Target, shikimate kinase from Chloroflexota: MWSGGLATNIVLAGFMGAGKTTVGRLVAHRLGWPFVDADDEIVARAGMSIPEIFARYGEAHFRQIEREVCAELARREHTVIATGGGALVDETNLKTMLASGLVVCLRVSAEAVAERLEGQEGRPLLKGDWRALLERRRPAYDAIPYQIDTTGKSPEAVADEIVTLWQTQNVSA

Starting minibinder: QPEEYQEFSEDFIEIFIELMMQYADEISEVVDIDDPENWEIYEDENGDLKLRIRREMLQALIEAARRSQ

Here is the predicted structure of the unmutated complex.
Amino acid sequence: MWSGGLATNIVLAGFMGAGKTTVGRLVAHRLGWPFVDADDEIVARAGMSIPEIFARYGEAHFRQIEREVCAELARREHTVIATGGGALVDETNLKTMLASGLVVCLRVSAEAVAERLEGQEGRPLLKGDWRALLERRRPAYDAIPYQIDTTGKSPEAVADEIVTLWQTQNVSA
Amino acid sequence: QPEEYQEFSEDFIEIFIELMMQYADEISEVVDIDDPENWEIYEDENGDLKLRIRREMLQALIEAARRSQ
Repeated sequence: MWSGGLATNIVLAGFMGAGKTTVGRLVAHRLGWPFVDADDEIVARAGMSIPEIFARYGEAHFRQIEREVCAELARREHTVIATGGGALVDETNLKTMLASGLVVCLRVSAEAVAERLEGQEGRPLLKGDWRALLERRRPAYDAIPYQIDTTGKSPEAVADEIVTLWQTQNVSA
Repeated sequence: QPEEYQEFSEDFIEIFIELMMQYADEISEVVDIDDPENWEIYEDENGDLKLRIRREMLQALIEAARRSQ
């Protein structure tokens, strides 16, 4: 099966700390494609920061803007799109992005997340609280067809794997 | 001090943690981010994750996000 017209974008998903923005910029640079962070597009569309959207208008409003942004980005071509941590948990957003390009989940180990989330000493709630969220998000992330484990890899190595995967998918099935 | 809290479901919790990682130093200039009275992530009776956050801290978080954009 050939999907060249359907798989024209590269979309990065994954839990916080997976390096979506850093890796996405590297992939975009390697391919000569623009890079777009969906959260930046949400901020631009709303005219305010994401925590402000939640505080003023609530979750449902934020998710509506997010769906609109995902739909717009999916219509672009040859673009590397980094999605917010919860964006592709939404089944509509996932379906939209799968139709537009290669969707890759950047997997991150619990230990790597812990290292990135380690802040100042004396915040045990922050150090532990993300684990429950990771477990709740796991089924949605596992539903993404392509997974790249980022554990122990440089952002450059992860970007190489993504480019290789994309090149493989653009060969006729 | 009192009961000036706002509550969010788990969809905001990931955003909250990311903002704390990015802006802890800036937020700490205004509120004590280590004080459990300022914020708490907990599991409710139905097993759903919730964030309870004092409105003063939420405002500091919003202002830190604005200054960086």

In the starting complex, the binder's first helix lay between two nonpolar regions of the target, one around I50, P51 and F54, the other around M16, L126, W130 and L133. Acidic binder residues met the target's R63, R123, R136 and R137, while the binder's strands and second helix flanked this central contact. All structures and binding outcomes described here were computed, and none came from an assay. Each mutant was made from, and compared with, the best design so far, termed the incumbent.

Given Q6->G + F12->W + E18->A, the model expected greatly diminished binding. In the first helix, F12 had rested against target P51 and F54, whereas the larger tryptophan met F54 and E59 and left the proline. A18 lost the glutamate's contact with target M16, and G6 gave up a marginal contact from the first strand. Any of these swaps could have contributed.

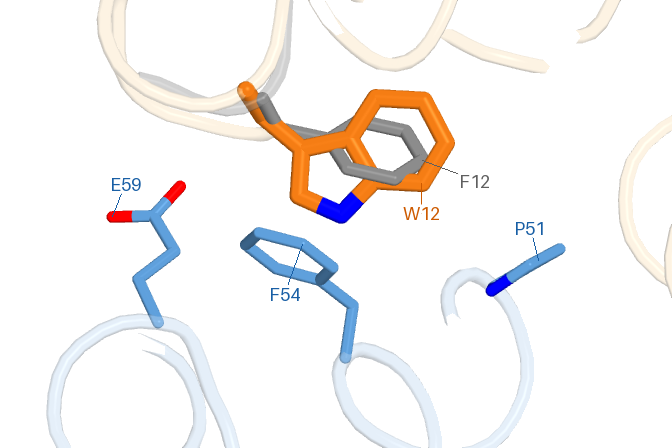
F12->W beside target P51, F54 and E59, with the old side chain in gray, the new in orange and target residues in blue. In every panel, a dashed line is a polar contact in that particular model; a bond that most other predictions lack is treated as absent in the text.

The D34->E change was predicted to be neutral for binding. Both acids formed a salt bridge from this binder loop to target R123, suggesting that the flexible arginine could accommodate an extra methylene group.

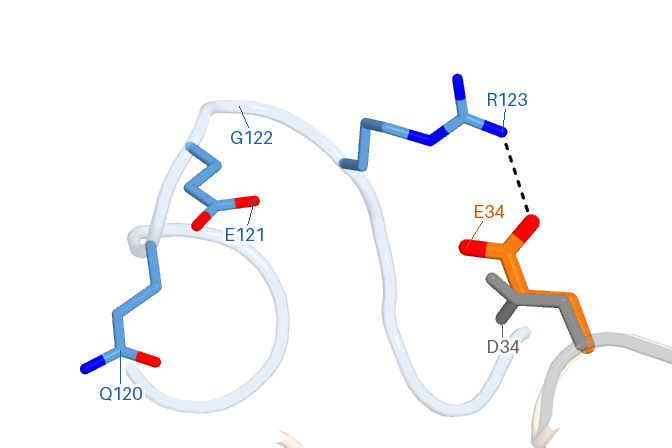
D34->E with target Q120, E121, G122 and R123.

With L61->K in place, the binder was predicted to underperform the incumbent by a wide margin. The leucine, in the second helix, had leaned against target P51, but the mutant could not be placed reliably on the target at all. A charge at this nonpolar position may have disturbed the interface or the binder's own fold.

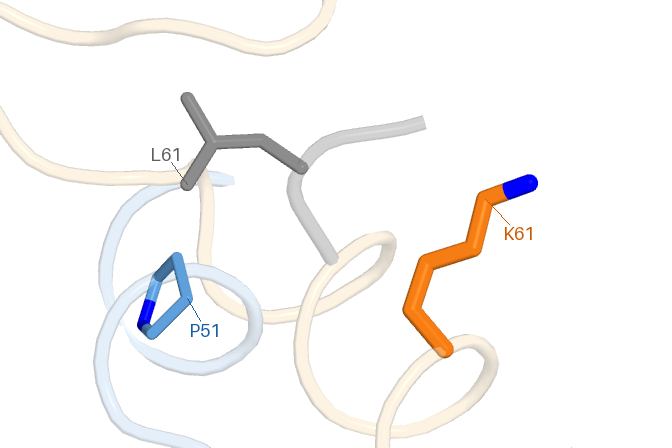
L61->K near target P51, with the mutant laid onto the incumbent's pose.

After A24->D + D34->N + G47->W, the computed affinity was lower. The neutral N34 lost the salt bridge to target R123, and D24, in the first helix, did not replace it. W47, in the third strand, kept the backbone hydrogen bond to target R136. The missing charge pair was a plausible cause, although it was not isolated.

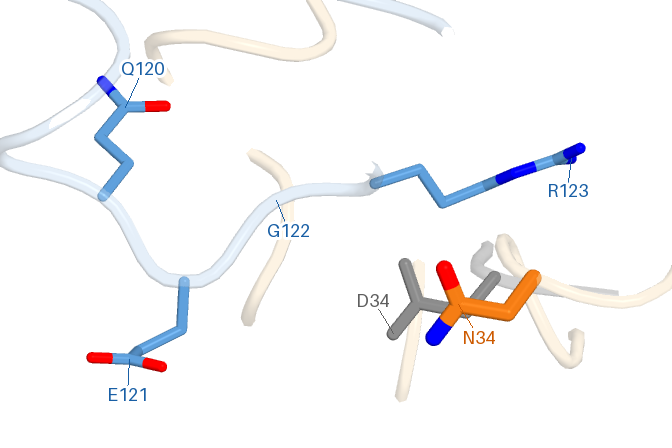
D34->N with target Q120, E121, G122 and R123.

S9->G + W39->A + A65->V likely favored complex formation, and this mutant became the incumbent. G9, just before the first helix, lost the serine's side-chain hydrogen bond to target E59 but kept the backbone one. In the second strand, A39 only grazed target L125 where the tryptophan had covered L126, and in the second helix V65 lightly touched target S49 and P51. Binder F16 and D34 gained contacts with target L125 and P124. Removing the bulky indole may have let that target loop settle closer, but no swap could be credited individually.

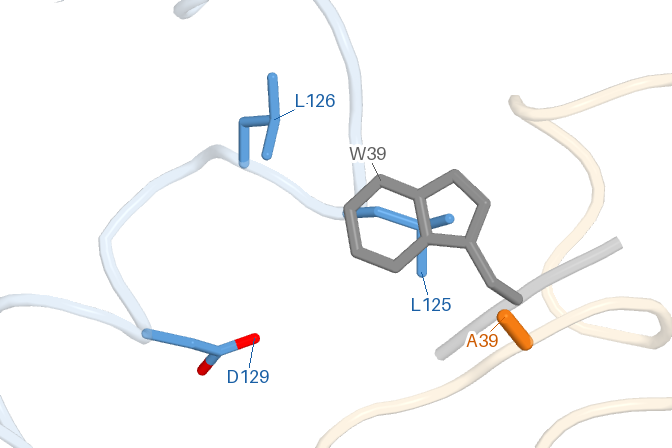
W39->A with target L125, L126 and D129.

The prediction for E14->T + A39->L + I62->L was that binding held steady. T14, in the first helix, exchanged a salt bridge with target R137 for a hydrogen bond and remained against target M16 and G85. L39 found no lasting partner, while L62, in the second helix, preserved the contacts with target P51 and E52. Either each swap was tolerated or their effects canceled, and none was retained.

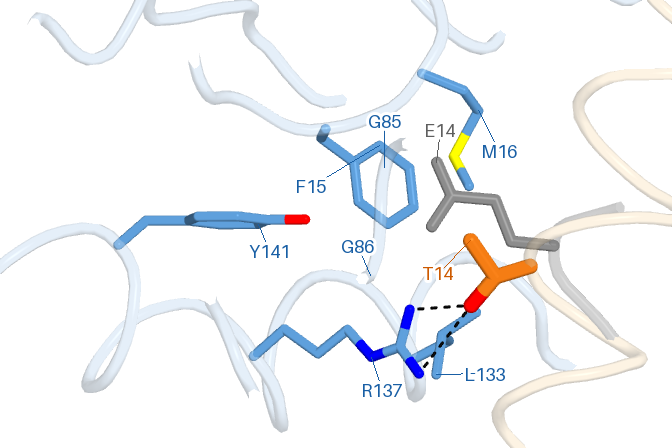
E14->T among target F15, M16, G85, L133 and R137.

Given E14->D alone, the model expected improved binding, and the swap was carried forward. Aspartate kept the salt bridge to target R137 and the contacts with M16 and L133, while giving up F15, G85 and a hydrogen bond to the M16 backbone. Binder I13 now reached target L133, and binder F16 shifted from target L125 to L126. The shorter acid perhaps seated the helix better without sacrificing the charge pair.

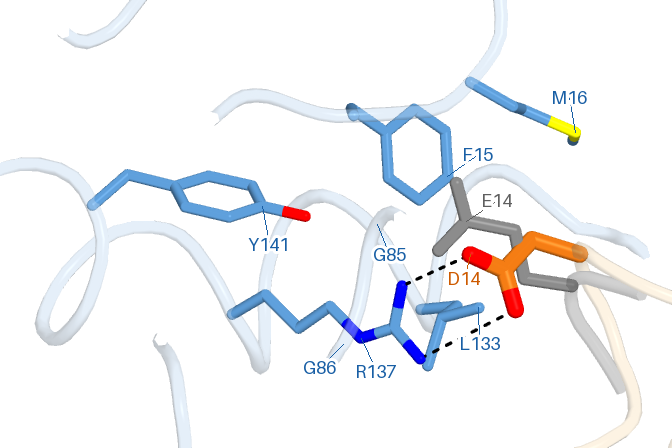
E14->D among target F15, M16, G85, L133 and R137.

The I17->L + M20->Y + A24->P change, confined to the first helix, was predicted to hurt binding. I17 had nestled among target M16, L117, L126 and W130, and the differently branched leucine missed L126. Y20 still met target L125. P24 had no partner, but proline removes a backbone hydrogen-bond donor and may have strained the helix.

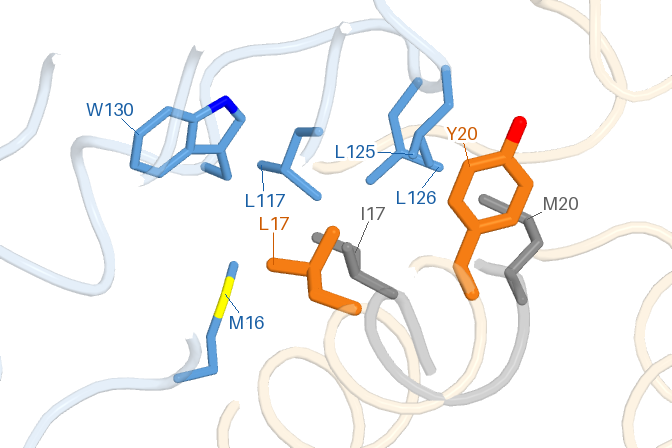
I17->L and M20->Y with target M16, L117, L125, L126 and W130.

With F16->Y + I33->S + R66->E in place, the binder appeared in the model to fall far behind the incumbent. R66, in the second helix, had formed a salt bridge with target E52, so the glutamate put like charges together. Y16 stayed against target L126 and added a hydrogen bond to the L125 backbone, while the loop residue S33 brushed target R123 and P124. The charge reversal was a possible cause, but this mutant could not separate it from the other swaps.

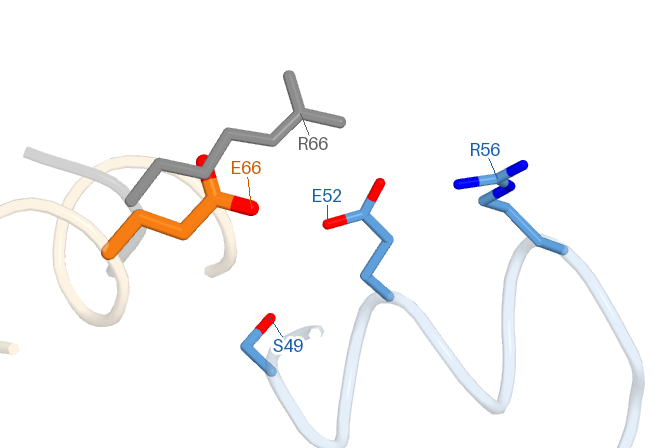
R66->E with target S49, E52 and R56.

After I17->Q + E18->D + L61->Y, the predicted affinity was much lower. The polar Q17 retained only target M16 from the isoleucine's hydrophobic surroundings. D18 also touched M16 but lay near target D39, another acid. Y61 made fuller contact with target P51 than leucine had, which did not rescue a mutant probably weakened at the center of its interface.

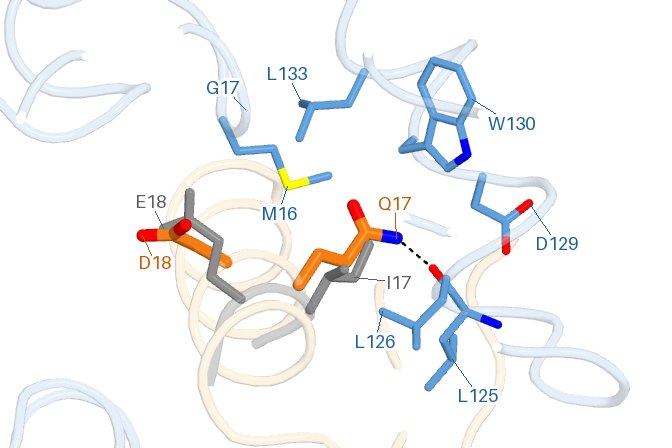
I17->Q and E18->D with target M16, L126, W130 and L133.

E18->Q + E40->V + L58->M likely disfavored complex formation. Q18 kept its contact with target M16, and M58, in the second helix, gained contact with target P51 and A55. In the second strand, however, V40 no longer lay along target K127. That lysine also lost its salt bridge to binder E37 and its backbone hydrogen bond to binder A39, suggesting that this edge of the interface had loosened.

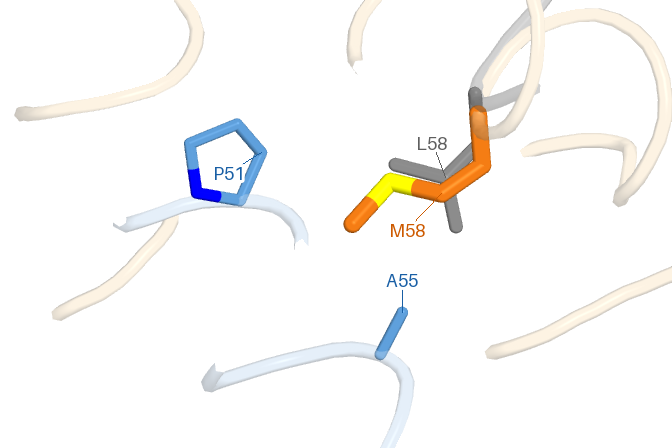
L58->M with target P51 and A55.

For E10->P, the computed takeaway was that binding held steady, so the incumbent remained. The glutamate had rested on target L133, whereas proline only skimmed target E59, L133 and R137. Proline is often tolerated in the first turn of a helix, which may explain its small effect here.

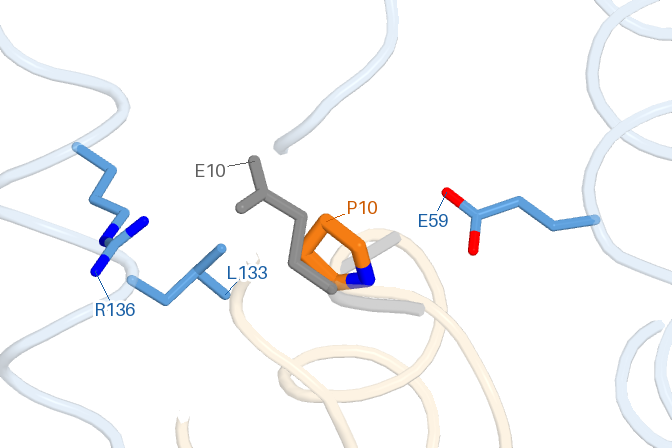
E10->P with target E59, L133 and R136.

Given G9->Q + M21->E + L61->G, the model expected sharply diminished binding. Q9 kept the backbone hydrogen bond to target E59. In the first helix, E21 gained a salt bridge to target R116 but abandoned the methionine's nonpolar contacts with target L117 and L125. G61 lost its light touch on target P51 and may have destabilized the second helix. Every replacement of L61 thus came with a large predicted loss, though only lysine was examined alone.

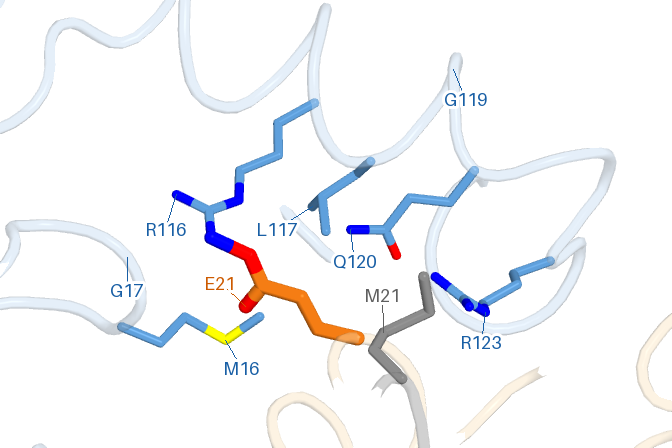
M21->E with target M16, R116, L117, Q120 and R123.

The E40->V change, made alone, was predicted to hurt binding. Valine made no lasting target contact, and target K127 again lost its links to binder E37 and A39. The long, acidic glutamate probably helped hold the lysine beside the strand, and its removal was enough to produce a decline.

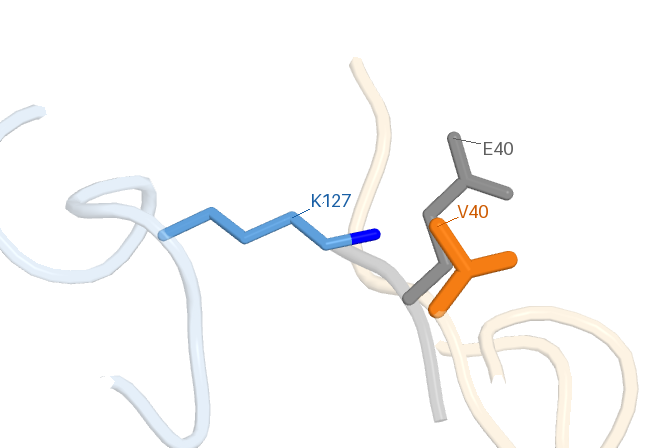
E40->V beside target K127.

With only L58->M in place, the binder was predicted to underperform the incumbent. Methionine again lay against target P51 and A55, where leucine had merely grazed A55, but binder F8 lost target A55, D14 lost target L133, and E37 lost its salt bridge. The added contact may have come at the cost of shifting the binder elsewhere.

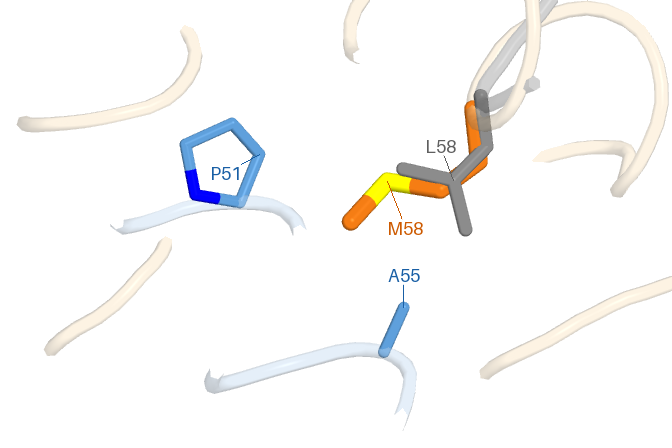
L58->M with target P51 and A55.

After E37->D, the modeled affinity was about the same, and the swap was not kept. The shorter acid still bridged from its loop to target K127. As at binder position 34, either chain length seemed able to maintain the charge pair.

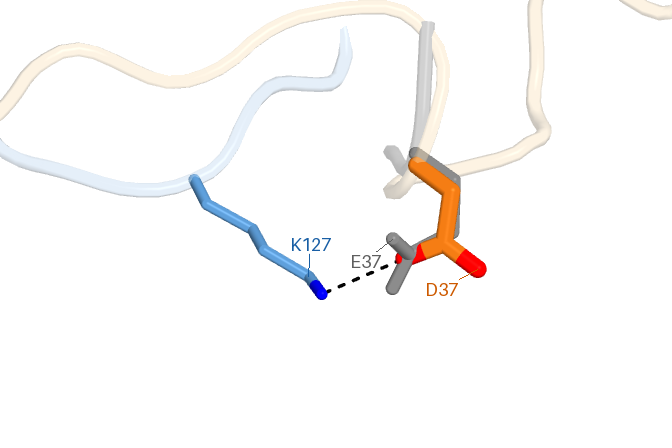
E37->D beside target K127.

I15->V + S28->A + E40->V likely disfavored complex formation strongly. I15, in the first helix, had reached target I50, F54 and F62, whereas the smaller valine met only I50. Position 28 lay away from the target, and V40 again lost target K127. Because the decline exceeded that for E40->V alone, an underfilled hydrophobic patch at position 15 was a reasonable further explanation.

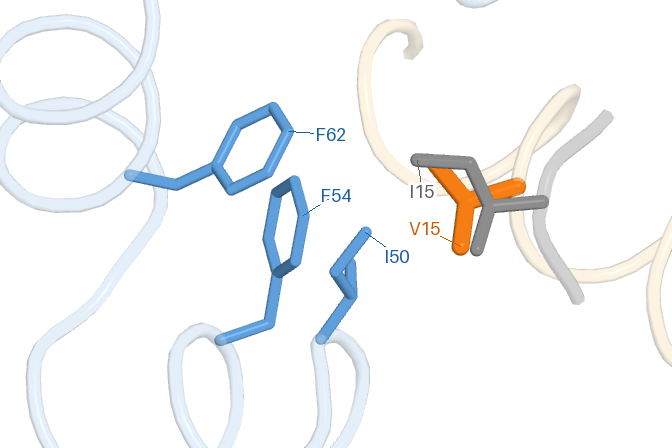
I15->V with target I50, F54 and F62.

The predicted takeaway for F16->Y alone was that binding deteriorated severely. Phenylalanine had sat against target L126, but tyrosine only brushed L125, and binder E37 and A39 lost their links to target K127. Tyrosine had also accompanied a large loss earlier, even while making a hydrogen bond, so the added hydroxyl seemed poorly suited to this nonpolar position.

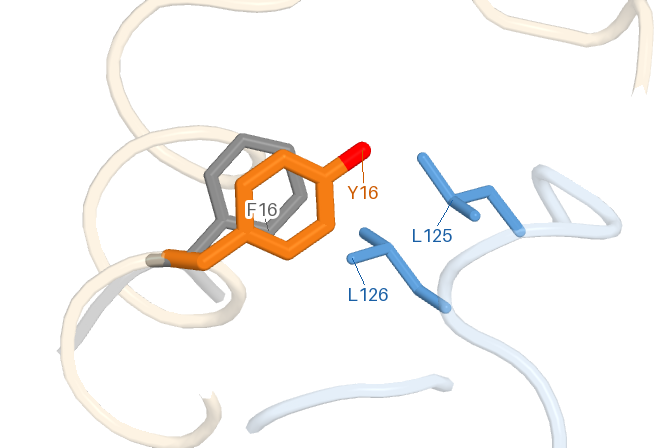
F16->Y with target L125 and L126.

The best design overall carried S9->G + E14->D + W39->A + A65->V. It was predicted to bind far better than the starting design, with a confidently modeled interface.

Final binder: QPEEYQEFGEDFIDIFIELMMQYADEISEVVDIDDPENAEIYEDENGDLKLRIRREMLQALIEAVRRSQ

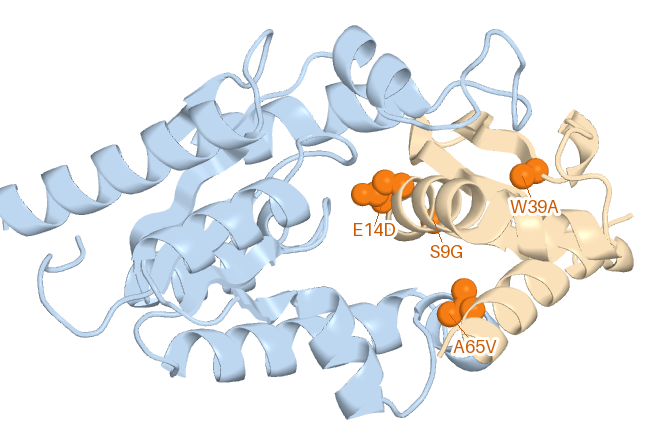
The final complex, with the target in pale blue, the binder in pale orange and side chains that differ from the start as orange spheres.

Against this target, the predictions favored a central binder helix with closely fitted nonpolar side chains. F12 and I15 covered the region around target F54, while F16, I17 and M21 engaged the region formed by target L117, L125, L126 and W130. Phenylalanine was clearly preferred to tyrosine at position 16; the evidence for the others came from combined swaps. At position 14, aspartate was the favored partner for target R137.

Around this core, the predictions favored acids of either length at binder positions 34 and 37, facing target R123 and K127, and glutamate at 40, beside the backbone pairing of A39 and I41 with target K127. They also supported leucines at 58 and 61 and, less directly, glycine at 9, alanine at 39, valine at 65 and arginine at 66 opposite target E52. The changes to avoid were polar groups in the hydrophobic contacts, like charges brought together, and swaps that loosened the hold on target K127, even when they added contacts elsewhere.